A methionine on a helix of the target, the archaeal cyclophilin TM1367-like domain-containing protein, stands out at the site considered here. Around it lie a tryptophan, a tyrosine, a loop histidine and several arginines, a surface that mixes nonpolar patches with positive charge.

Target sequence: MRALTSFSSIPIRFIVEGVGEAKGEFIRFLAPRTVNALVRILPFEGRAALLNGGVYFPVSINLGVEKAKRSVNSGLIAYWPMARSLCIFYKAAKTHTPVNPVGKVRDEDLNVFRQVKIGVKITVVKI

Starting sequence of the 72-residue minibinder: DFEEEEKELERIFERLLEILEREYRRQKRRAGRRNKKAVERIEDIYWIRRRILFQIFLQAMDILEEEEEENQ

Modelled complex:
Amino acid sequence: MRALTSFSSIPIRFIVEGVGEAKGEFIRFLAPRTVNALVRILPFEGRAALLNGGVYFPVSINLGVEKAKRSVNSGLIAYWPMARSLCIFYKAAKTHTPVNPVGKVRDEDLNVFRQVKIGVKITVVKI
Amino acid sequence: DFEEEEKELERIFERLLEILEREYRRQKRRAGRRNKKAVERIEDIYWIRRRILFQIFLQAMDILEEEEEENQ
């Protein structure tokens, strides 16, 4: 059974302090090593900082680039190696350094991230 | 060359992050897990330092991109 689910997504929930919740998924085939590392540390949390068209917060993994890109679309969850952070983009953007795509947030939940202020706690849990 | 300047800037900030991370780990070791007040302060200062570091990096990258556009 594990081999049959090796391409599966991992449903997750973001709990954004004082704002609400957002559903999404990690998607293993986007960046298998990075996604596996993120899944192993679930649940995790961090304080948000702002990007152009997104938010980011530190995570406790330290990995290099993996299938990385600089062009990102709205709804992308990505790991940012340089900042050792998880990013959520609610707007298309070009990043200053490459990011590893790791998943997606549901489109209807993206507005939660547009409301994030600097320092807000974001928690990621497996569903 | 713009690409070379960009890569040098990335290298400098990666080094600064390593220094910040080493200091953070050292402070946490010295404080010990039982001293919740000290740990909370260390976490707060770490988050502030980290945020400032990447705020400056992003601004520096914006400046480089503006210079490239003006030279075209």
């Amino acid at each position: 059974m594990r081999a049959l689910t090796s391409f599966s997504s991992i449903p997750i929930r973001f709990i954004v302090e004082g704002v609400g919740e957002a559903k999404g998924e990690f998607i293993r085939f986007l960046a298998p090593r990075t996604v596996n590392a993120l899944v192993r540390i679930l649940p995790f949390e961090g304080r948000a900082a702002l990007l152009n068209g997104g938010v980011y917060f530190p995570v406790s993994i330290n990995l290099g680039v993996e299938k990385a890109k600089r062009s990102v679309n709205s709804g992308l969850i990505a790991y940012w190696p340089m900042a050792r952070s998880l990013c959520i983009f609610y707007k298309a953007a070009k990043t200053h350094t490459p990011v590893n795509p790791v998943g997606k947030v549901r489109d209807e939940d993206l507005n939660v991230f547009r409301q994030v202020k600097i320092g807000v706690k974001i928690t990621v849990v497996k569903i | 060359d713009f690409e070379e300047e960009e890569k040098e800037l990335e290298r400098i900030f990666e080094r600064l992050l390593e220094i910040l991370e080493r200091e953070y780990r050292r402070q946490k070791r010295r404080a010990g897990r039982r001293n919740k007040k000290a740990v909370e302060r260390i976490e707060d200062i770490y988050w502030i330092r980290r945020r400032i570091l990447f705020q400056i990096f992003l601004q520096a990258m914006d400046i480089l991109e503006e210079e490239e556009e003006e030279n075209q």

All structures and effects described here come from computer prediction, and none has been confirmed by experiment.

The binder meets the target with two helices. Helix 1 lies against target Met82 and Arg84, while helix 2 runs from target Arg47 and Ile118, across Trp80, to His96. Each mutant is made from the best binder so far, called the reference, and compared with it.

The first mutant changes leucine 58 to proline, and predicted affinity falls steeply. In the reference, this helix 2 leucine rests against target Leu51, Trp80 and His96; with proline, the binder cannot be placed reliably. Proline lacks the backbone NH that a helix needs for hydrogen bonding, so it probably distorts the helix as well as removing a nonpolar contact.

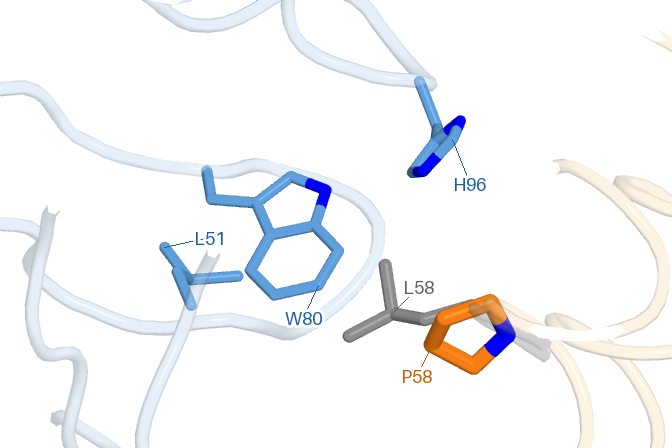
Leucine 58 to proline, laid onto the reference pose, with the old side chain gray, the new one orange and target Leu51, Trp80 and His96 blue. Only one of the repeated predictions is pictured each time, with dashes for its possible hydrogen bonds; the discussion ignores those that don't recur across predictions.

Changing glutamate 65 to arginine gives a predicted gain. Near the end of helix 2, the glutamate forms a hydrogen bond with target His96, whereas the arginine bonds to that residue's backbone. It also comes close to the like charge of target Arg70, so the contacts do not clearly explain the gain. The Arg65 mutant becomes the reference.

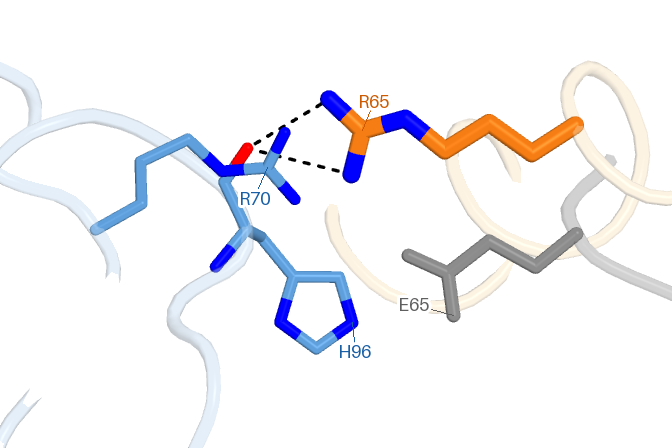
Glutamate 65 to arginine, with target Arg70 and His96.

With arginine 51 to leucine, predicted binding is essentially unchanged. The arginine, on helix 2, leans on target Ile118, while the leucine only grazes Ile118 and Ala49. This suggests that the positive charge contributes little here. The reference keeps Arg51.

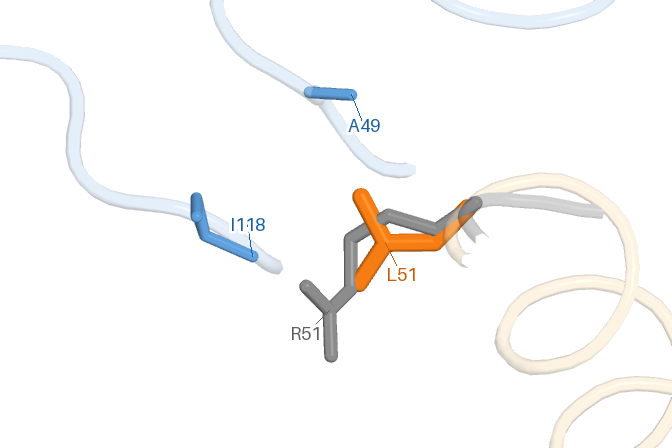
Arginine 51 to leucine, beside target Ala49 and Ile118.

The next mutant combines glutamate 18 to tyrosine, phenylalanine 54 to isoleucine and aspartate 62 to phenylalanine, and its predicted affinity is lower. On helix 1, position 18 loses what is now only a faint contact with target Arg84. On helix 2, position 54 shifts from target Met82 and Ala83 to Tyr56 and Trp80, and position 62 gives up its hydrogen bond to target His96. Any of the three could be responsible, and none is kept.

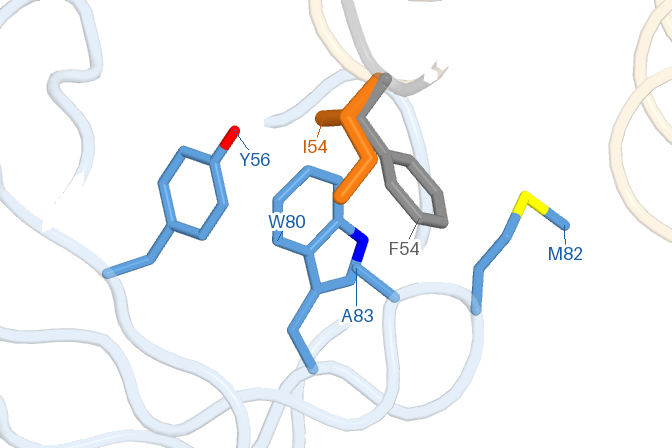
Phenylalanine 54 to isoleucine, among target Tyr56, Trp80, Met82 and Ala83.

Mutating aspartate 44 to tyrosine leaves predicted affinity about level. The aspartate on helix 2 forms a salt bridge with target Arg47, and the tyrosine finds no lasting partner. Surface salt bridges often add little because water competes for both charges, which may be the case here. Asp44 stays.

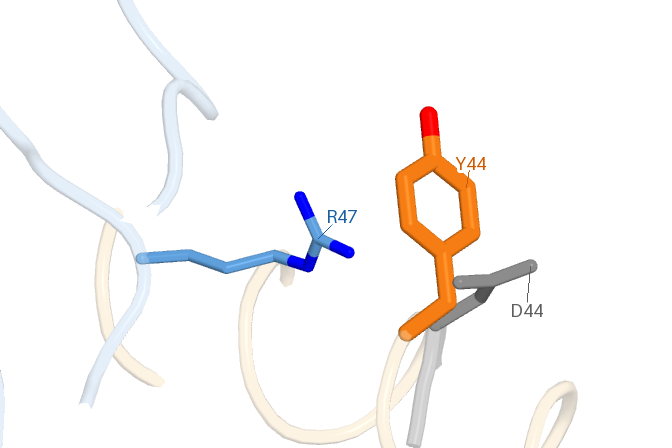
Aspartate 44 to tyrosine, with target Arg47.

Arginine 50 to serine brings a large predicted loss. From helix 2, the arginine lies against target Pro58 and makes hydrogen bonds to Ser85 and the backbone of Ala83. Serine is much too short to span these residues, and the mutant has no dependable binding geometry. The binder's Arg50 appears to be an anchor, and it is retained.

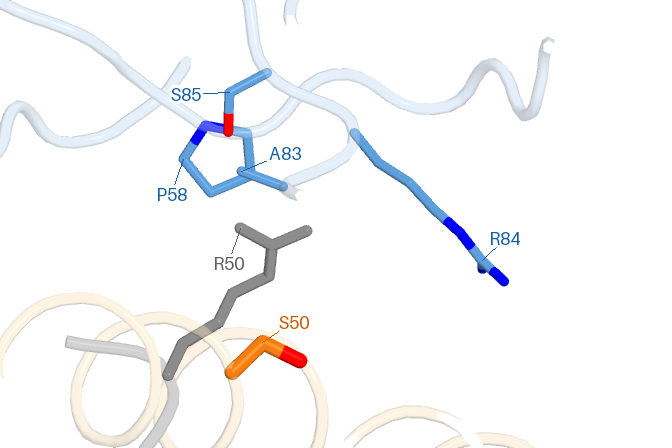
Arginine 50 to serine, with target Pro58, Ala83, Arg84 and Ser85.

Predicted binding is reduced by glutamate 18 to glutamine. The glutamate only brushes target Arg84 in this reference, and the glutamine holds no persistent contact. Because the two side chains are nearly the same size, the comparison points to charge, which can attract an arginine even without close contact. Glu18 remains.

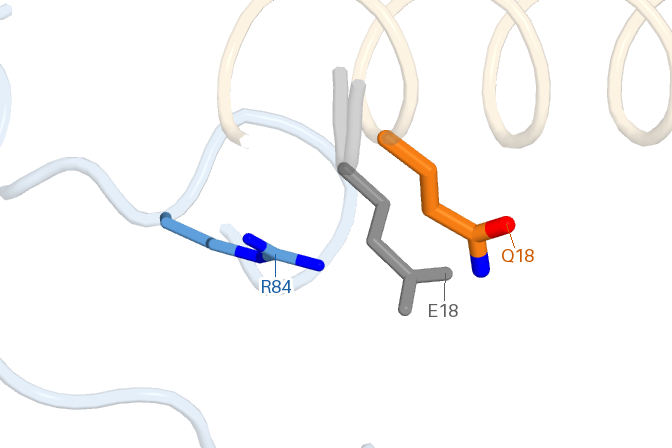
Glutamate 18 to glutamine, with target Arg84.

With tryptophan 47 to phenylalanine, predicted affinity rises. The tryptophan on helix 2 sits against target Arg47, Ile118 and Gly119 and donates a hydrogen bond to the Arg47 backbone. Phenylalanine cannot make that bond, but it keeps the same neighbors and adds target Ala48. The smaller ring seems to fit this patch well enough to outweigh the lost bond, and Phe47 enters the reference.

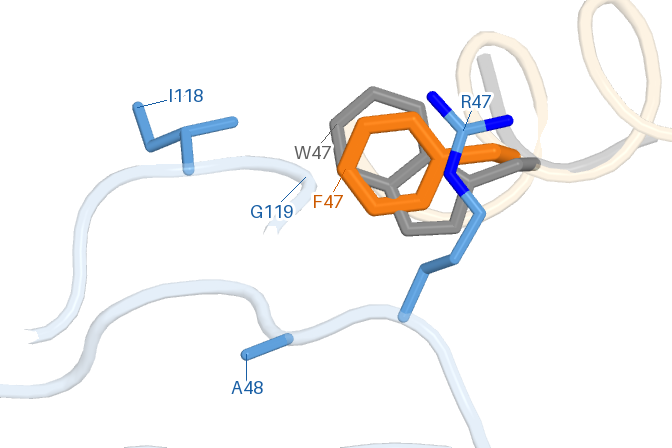
Tryptophan 47 to phenylalanine, against target Arg47, Ala48, Ile118 and Gly119.

Together, phenylalanine 54 to valine, aspartate 62 to serine and arginine 65 to glutamate are favored by the calculation. Position 54 keeps its contact with target Trp80 and exchanges Met82 and Ala83 for Tyr56. The binder's Phe13 now settles onto target Met82 and Ala83, perhaps using room left by the ring.

The serine loses the aspartate's hydrogen bond to target His96, but the binder's Met61 gains contact with that histidine. The restored Glu65 bonds to it too, and forms a salt bridge with target Arg70 where like charges had met. No single mutation can be credited, especially as arginine was preferred at 65 when changed alone. All three pass into the reference.

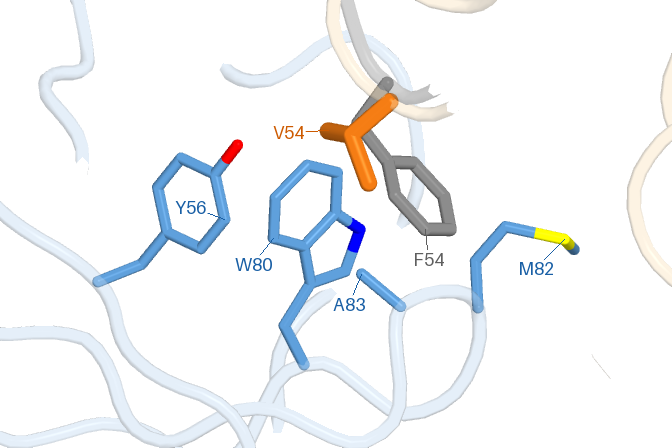
Phenylalanine 54 to valine, among target Tyr56, Trp80, Met82 and Ala83.

On helix 1, glutamate 10 to glutamine, glutamate 14 to tyrosine and leucine 17 to methionine jointly lower predicted affinity. Positions 10 and 14 still touch target Met82. The methionine, however, loses the leucine's hold on target Ala83 and Arg84, and the binder's Phe13 slips off Ala83. Looser packing of helix 1 is a plausible cause, though the mutations are not separated. The reference stands.

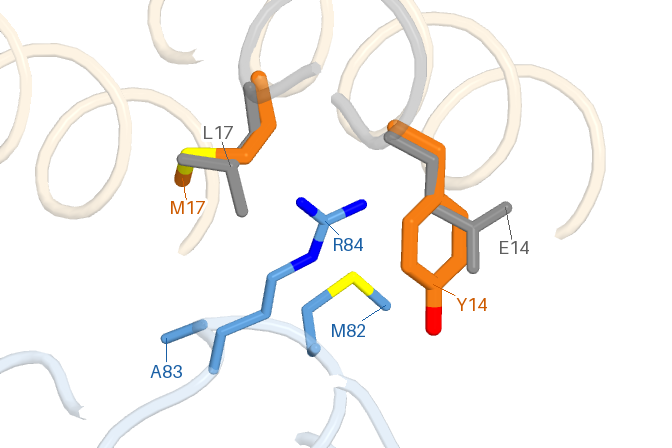
Leucine 17 to methionine and glutamate 14 to tyrosine, with target Met82, Ala83 and Arg84.

A mutant carrying isoleucine 12 to valine, arginine 51 to methionine and leucine 58 to aspartate is strongly disfavored by the calculation. Position 12 has no stable target contact either way, and position 51 stays against target Ala49 and Ile118. Position 58 keeps target His96 but loses Trp80. The aspartate is the likeliest cause, since it puts a short, charged group where leucine covered an aromatic surface. The mutant is set aside.

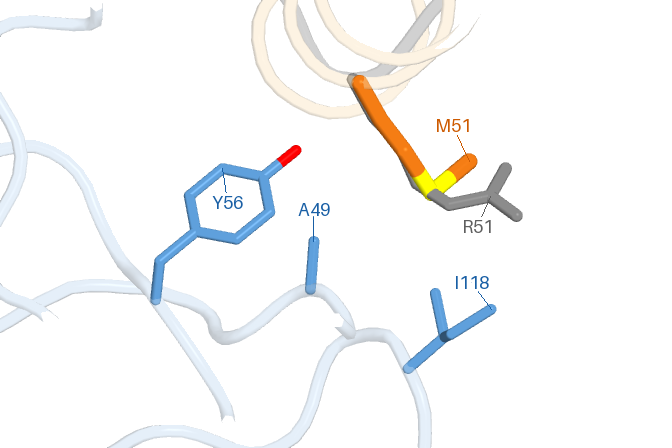
Arginine 51 to methionine, with target Ala49, Tyr56 and Ile118.

Combining glutamate 18 to aspartate, phenylalanine 47 to histidine and valine 54 to phenylalanine makes predicted affinity much lower. The aspartate preserves the salt bridge that Glu18 makes with target Arg84 in this reference. The more polar histidine touches only target Arg47, letting go of Ala48, Ile118 and Gly119. The ring at 54 returns to target Met82 and Ala83, and the binder's Phe13 loses both, although its Glu10 picks up target Thr97. Either disturbed patch could account for the loss, and nothing is carried forward.

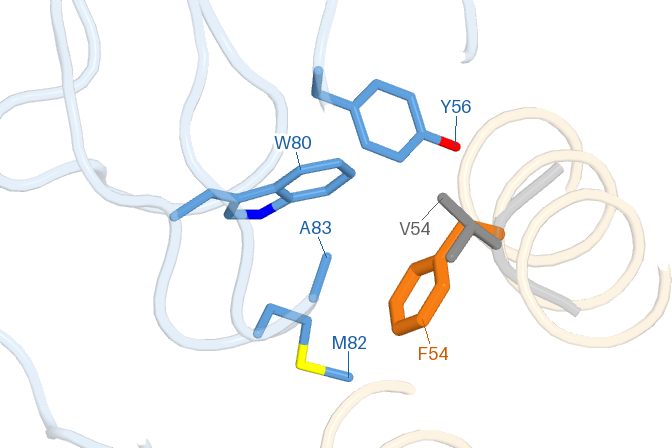
Valine 54 to phenylalanine, among target Tyr56, Trp80, Met82 and Ala83.

Phenylalanine 13 to tryptophan, phenylalanine 47 to asparagine and leucine 58 to glutamine together cause a large predicted loss. In the reference, these side chains cover separate target patches, around Met82, Ile118 and Trp80 respectively. The mutant's placement is too uncertain for new contacts to be read. Enlarging one nonpolar side chain while making two others polar presumably disrupts too much packing, so the reference is kept.

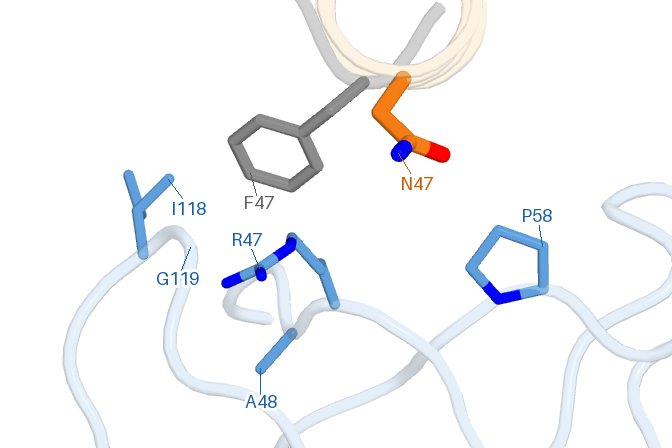
Phenylalanine 47 to asparagine, with target Arg47, Ala48, Pro58, Ile118 and Gly119.

Arginine 22 to alanine makes no appreciable difference to predicted binding. Neither side chain at this helix 1 position engages the target consistently, which fits the neutral result. The alanine is not adopted.

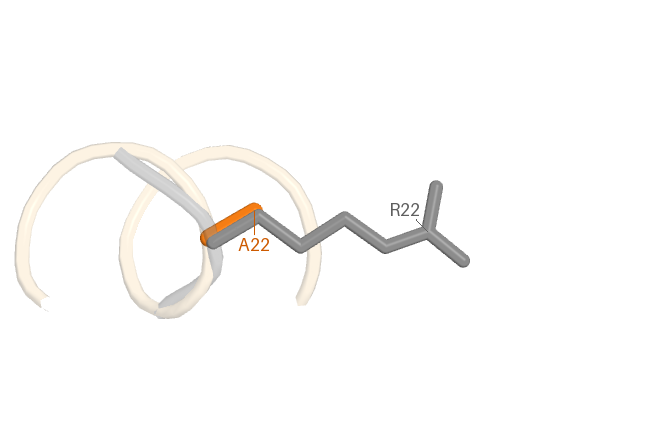
Arginine 22 to alanine, with no target residue near enough to be drawn.

After tyrosine 46 to lysine, predicted affinity falls sharply. The tyrosine on helix 2 makes only glancing contact with target Pro58, yet the mutant has no well-defined position on the target. So light a contact does not explain the result. The ring may support the binder's own structure, or the lysine may be repelled by target Arg47. Tyr46 is retained.

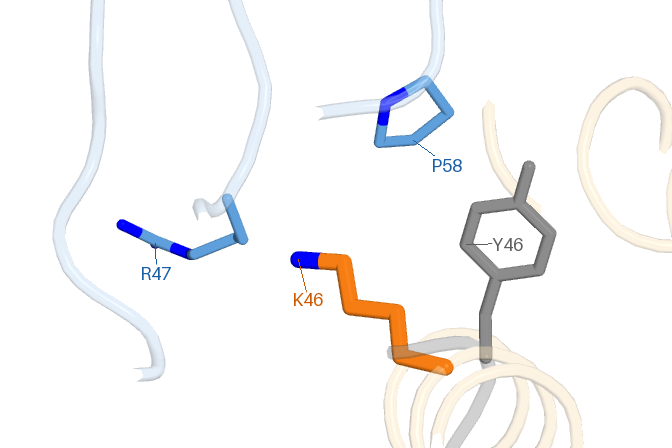
Tyrosine 46 to lysine, laid onto the reference pose, with target Arg47 and Pro58.

Another mutant joins glutamate 18 to lysine, glutamine 55 to leucine and methionine 61 to phenylalanine, and predicted binding is greatly reduced. The lysine replaces the salt bridge to target Arg84 with a weak contact between like charges. The binder's Glu14 takes over that bridge, but it and Glu10 leave target Met82, and the binder's Leu17 leaves target Ala83. On helix 2, position 55 loses light contacts with target Leu50 and Tyr56, and position 61 moves from target His96 to Met82 and Thr97. Charge reversal and crowding near Met82 may both contribute, and the reference is unaltered.

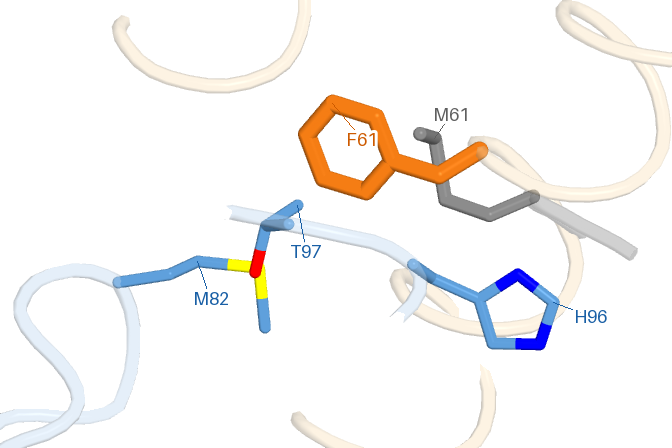
Methionine 61 to phenylalanine, with target Met82, His96 and Thr97.

On its own, leucine 58 to phenylalanine is strongly disfavored by the calculation. The ring keeps the leucine's contacts with target Trp80 and His96 and even adds Leu51, so the contacts alone do not explain the loss. Its bulk and rigidity may keep helix 2 from seating properly. Touching more residues need not mean fitting better, and Leu58 stays.

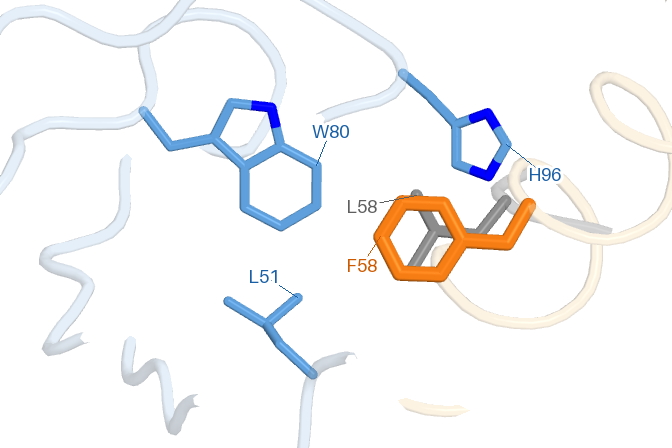
Leucine 58 to phenylalanine, against target Leu51, Trp80 and His96.

Glutamate 18 to aspartate, made alone, leaves predicted binding about the same. Both acids form a salt bridge with target Arg84, so charge seems to matter more than length. This also suggests that the large loss in the earlier mutant containing Asp18 came from position 47, position 54 or both. The reference keeps its glutamate.

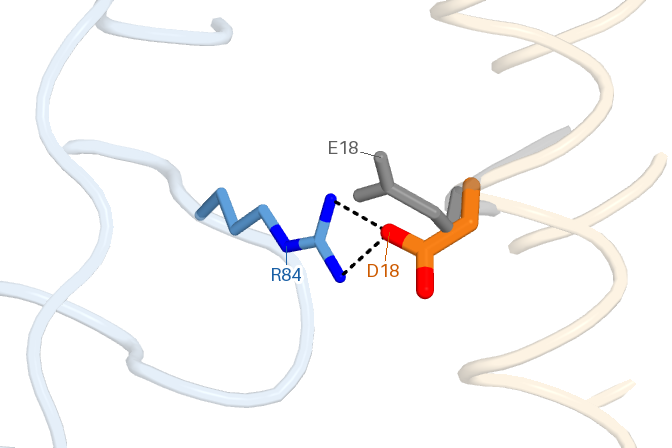
Glutamate 18 to aspartate, with target Arg84.

The best design overall is therefore the reference carrying tryptophan 47 to phenylalanine, phenylalanine 54 to valine and aspartate 62 to serine, with position 65 back at its original glutamate. Its predicted affinity is much higher than that of the starting binder, and its interface is modelled with confidence.

Final sequence: DFEEEEKELERIFERLLEILEREYRRQKRRAGRRNKKAVERIEDIYFIRRRILVQIFLQAMSILEEEEEENQ

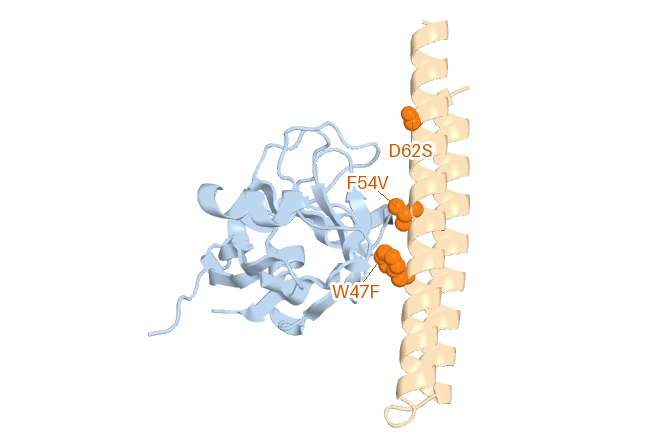
The whole final complex, with the target pale blue, the binder pale orange and the side chains that differ from the start as orange spheres.

Against this target, the predictions favor a binder whose second helix carries closely fitted nonpolar side chains and an anchoring arginine. Phenylalanine suits position 47, on target Ala48, Ile118 and Gly119 and alongside Arg47. Arginine at 50 reaches target Ala83 and Ser85, and leucine at 58, on target Trp80 and His96, is preferred to every replacement tried. Tyrosine at 46 is worth keeping despite its slight contact. Valine at 54, serine at 62 and glutamate at 65 are supported as a set, accompanied by the binder's Met61 on target His96.

On helix 1, the predictions favor an acid at 18 facing target Arg84, and designs in which Phe13 and Leu17 stay against the target's Met82 to Arg84 stretch. Binder positions 22, 44 and 51 each tolerate the single mutation tried. The changes to avoid, by the calculation, are proline or an aromatic ring at 58, serine at 50, lysine at 46 and loss of the negative charge at 18. Polar side chains at 47 and 58 also look unfavorable, although that evidence comes only from combined mutations.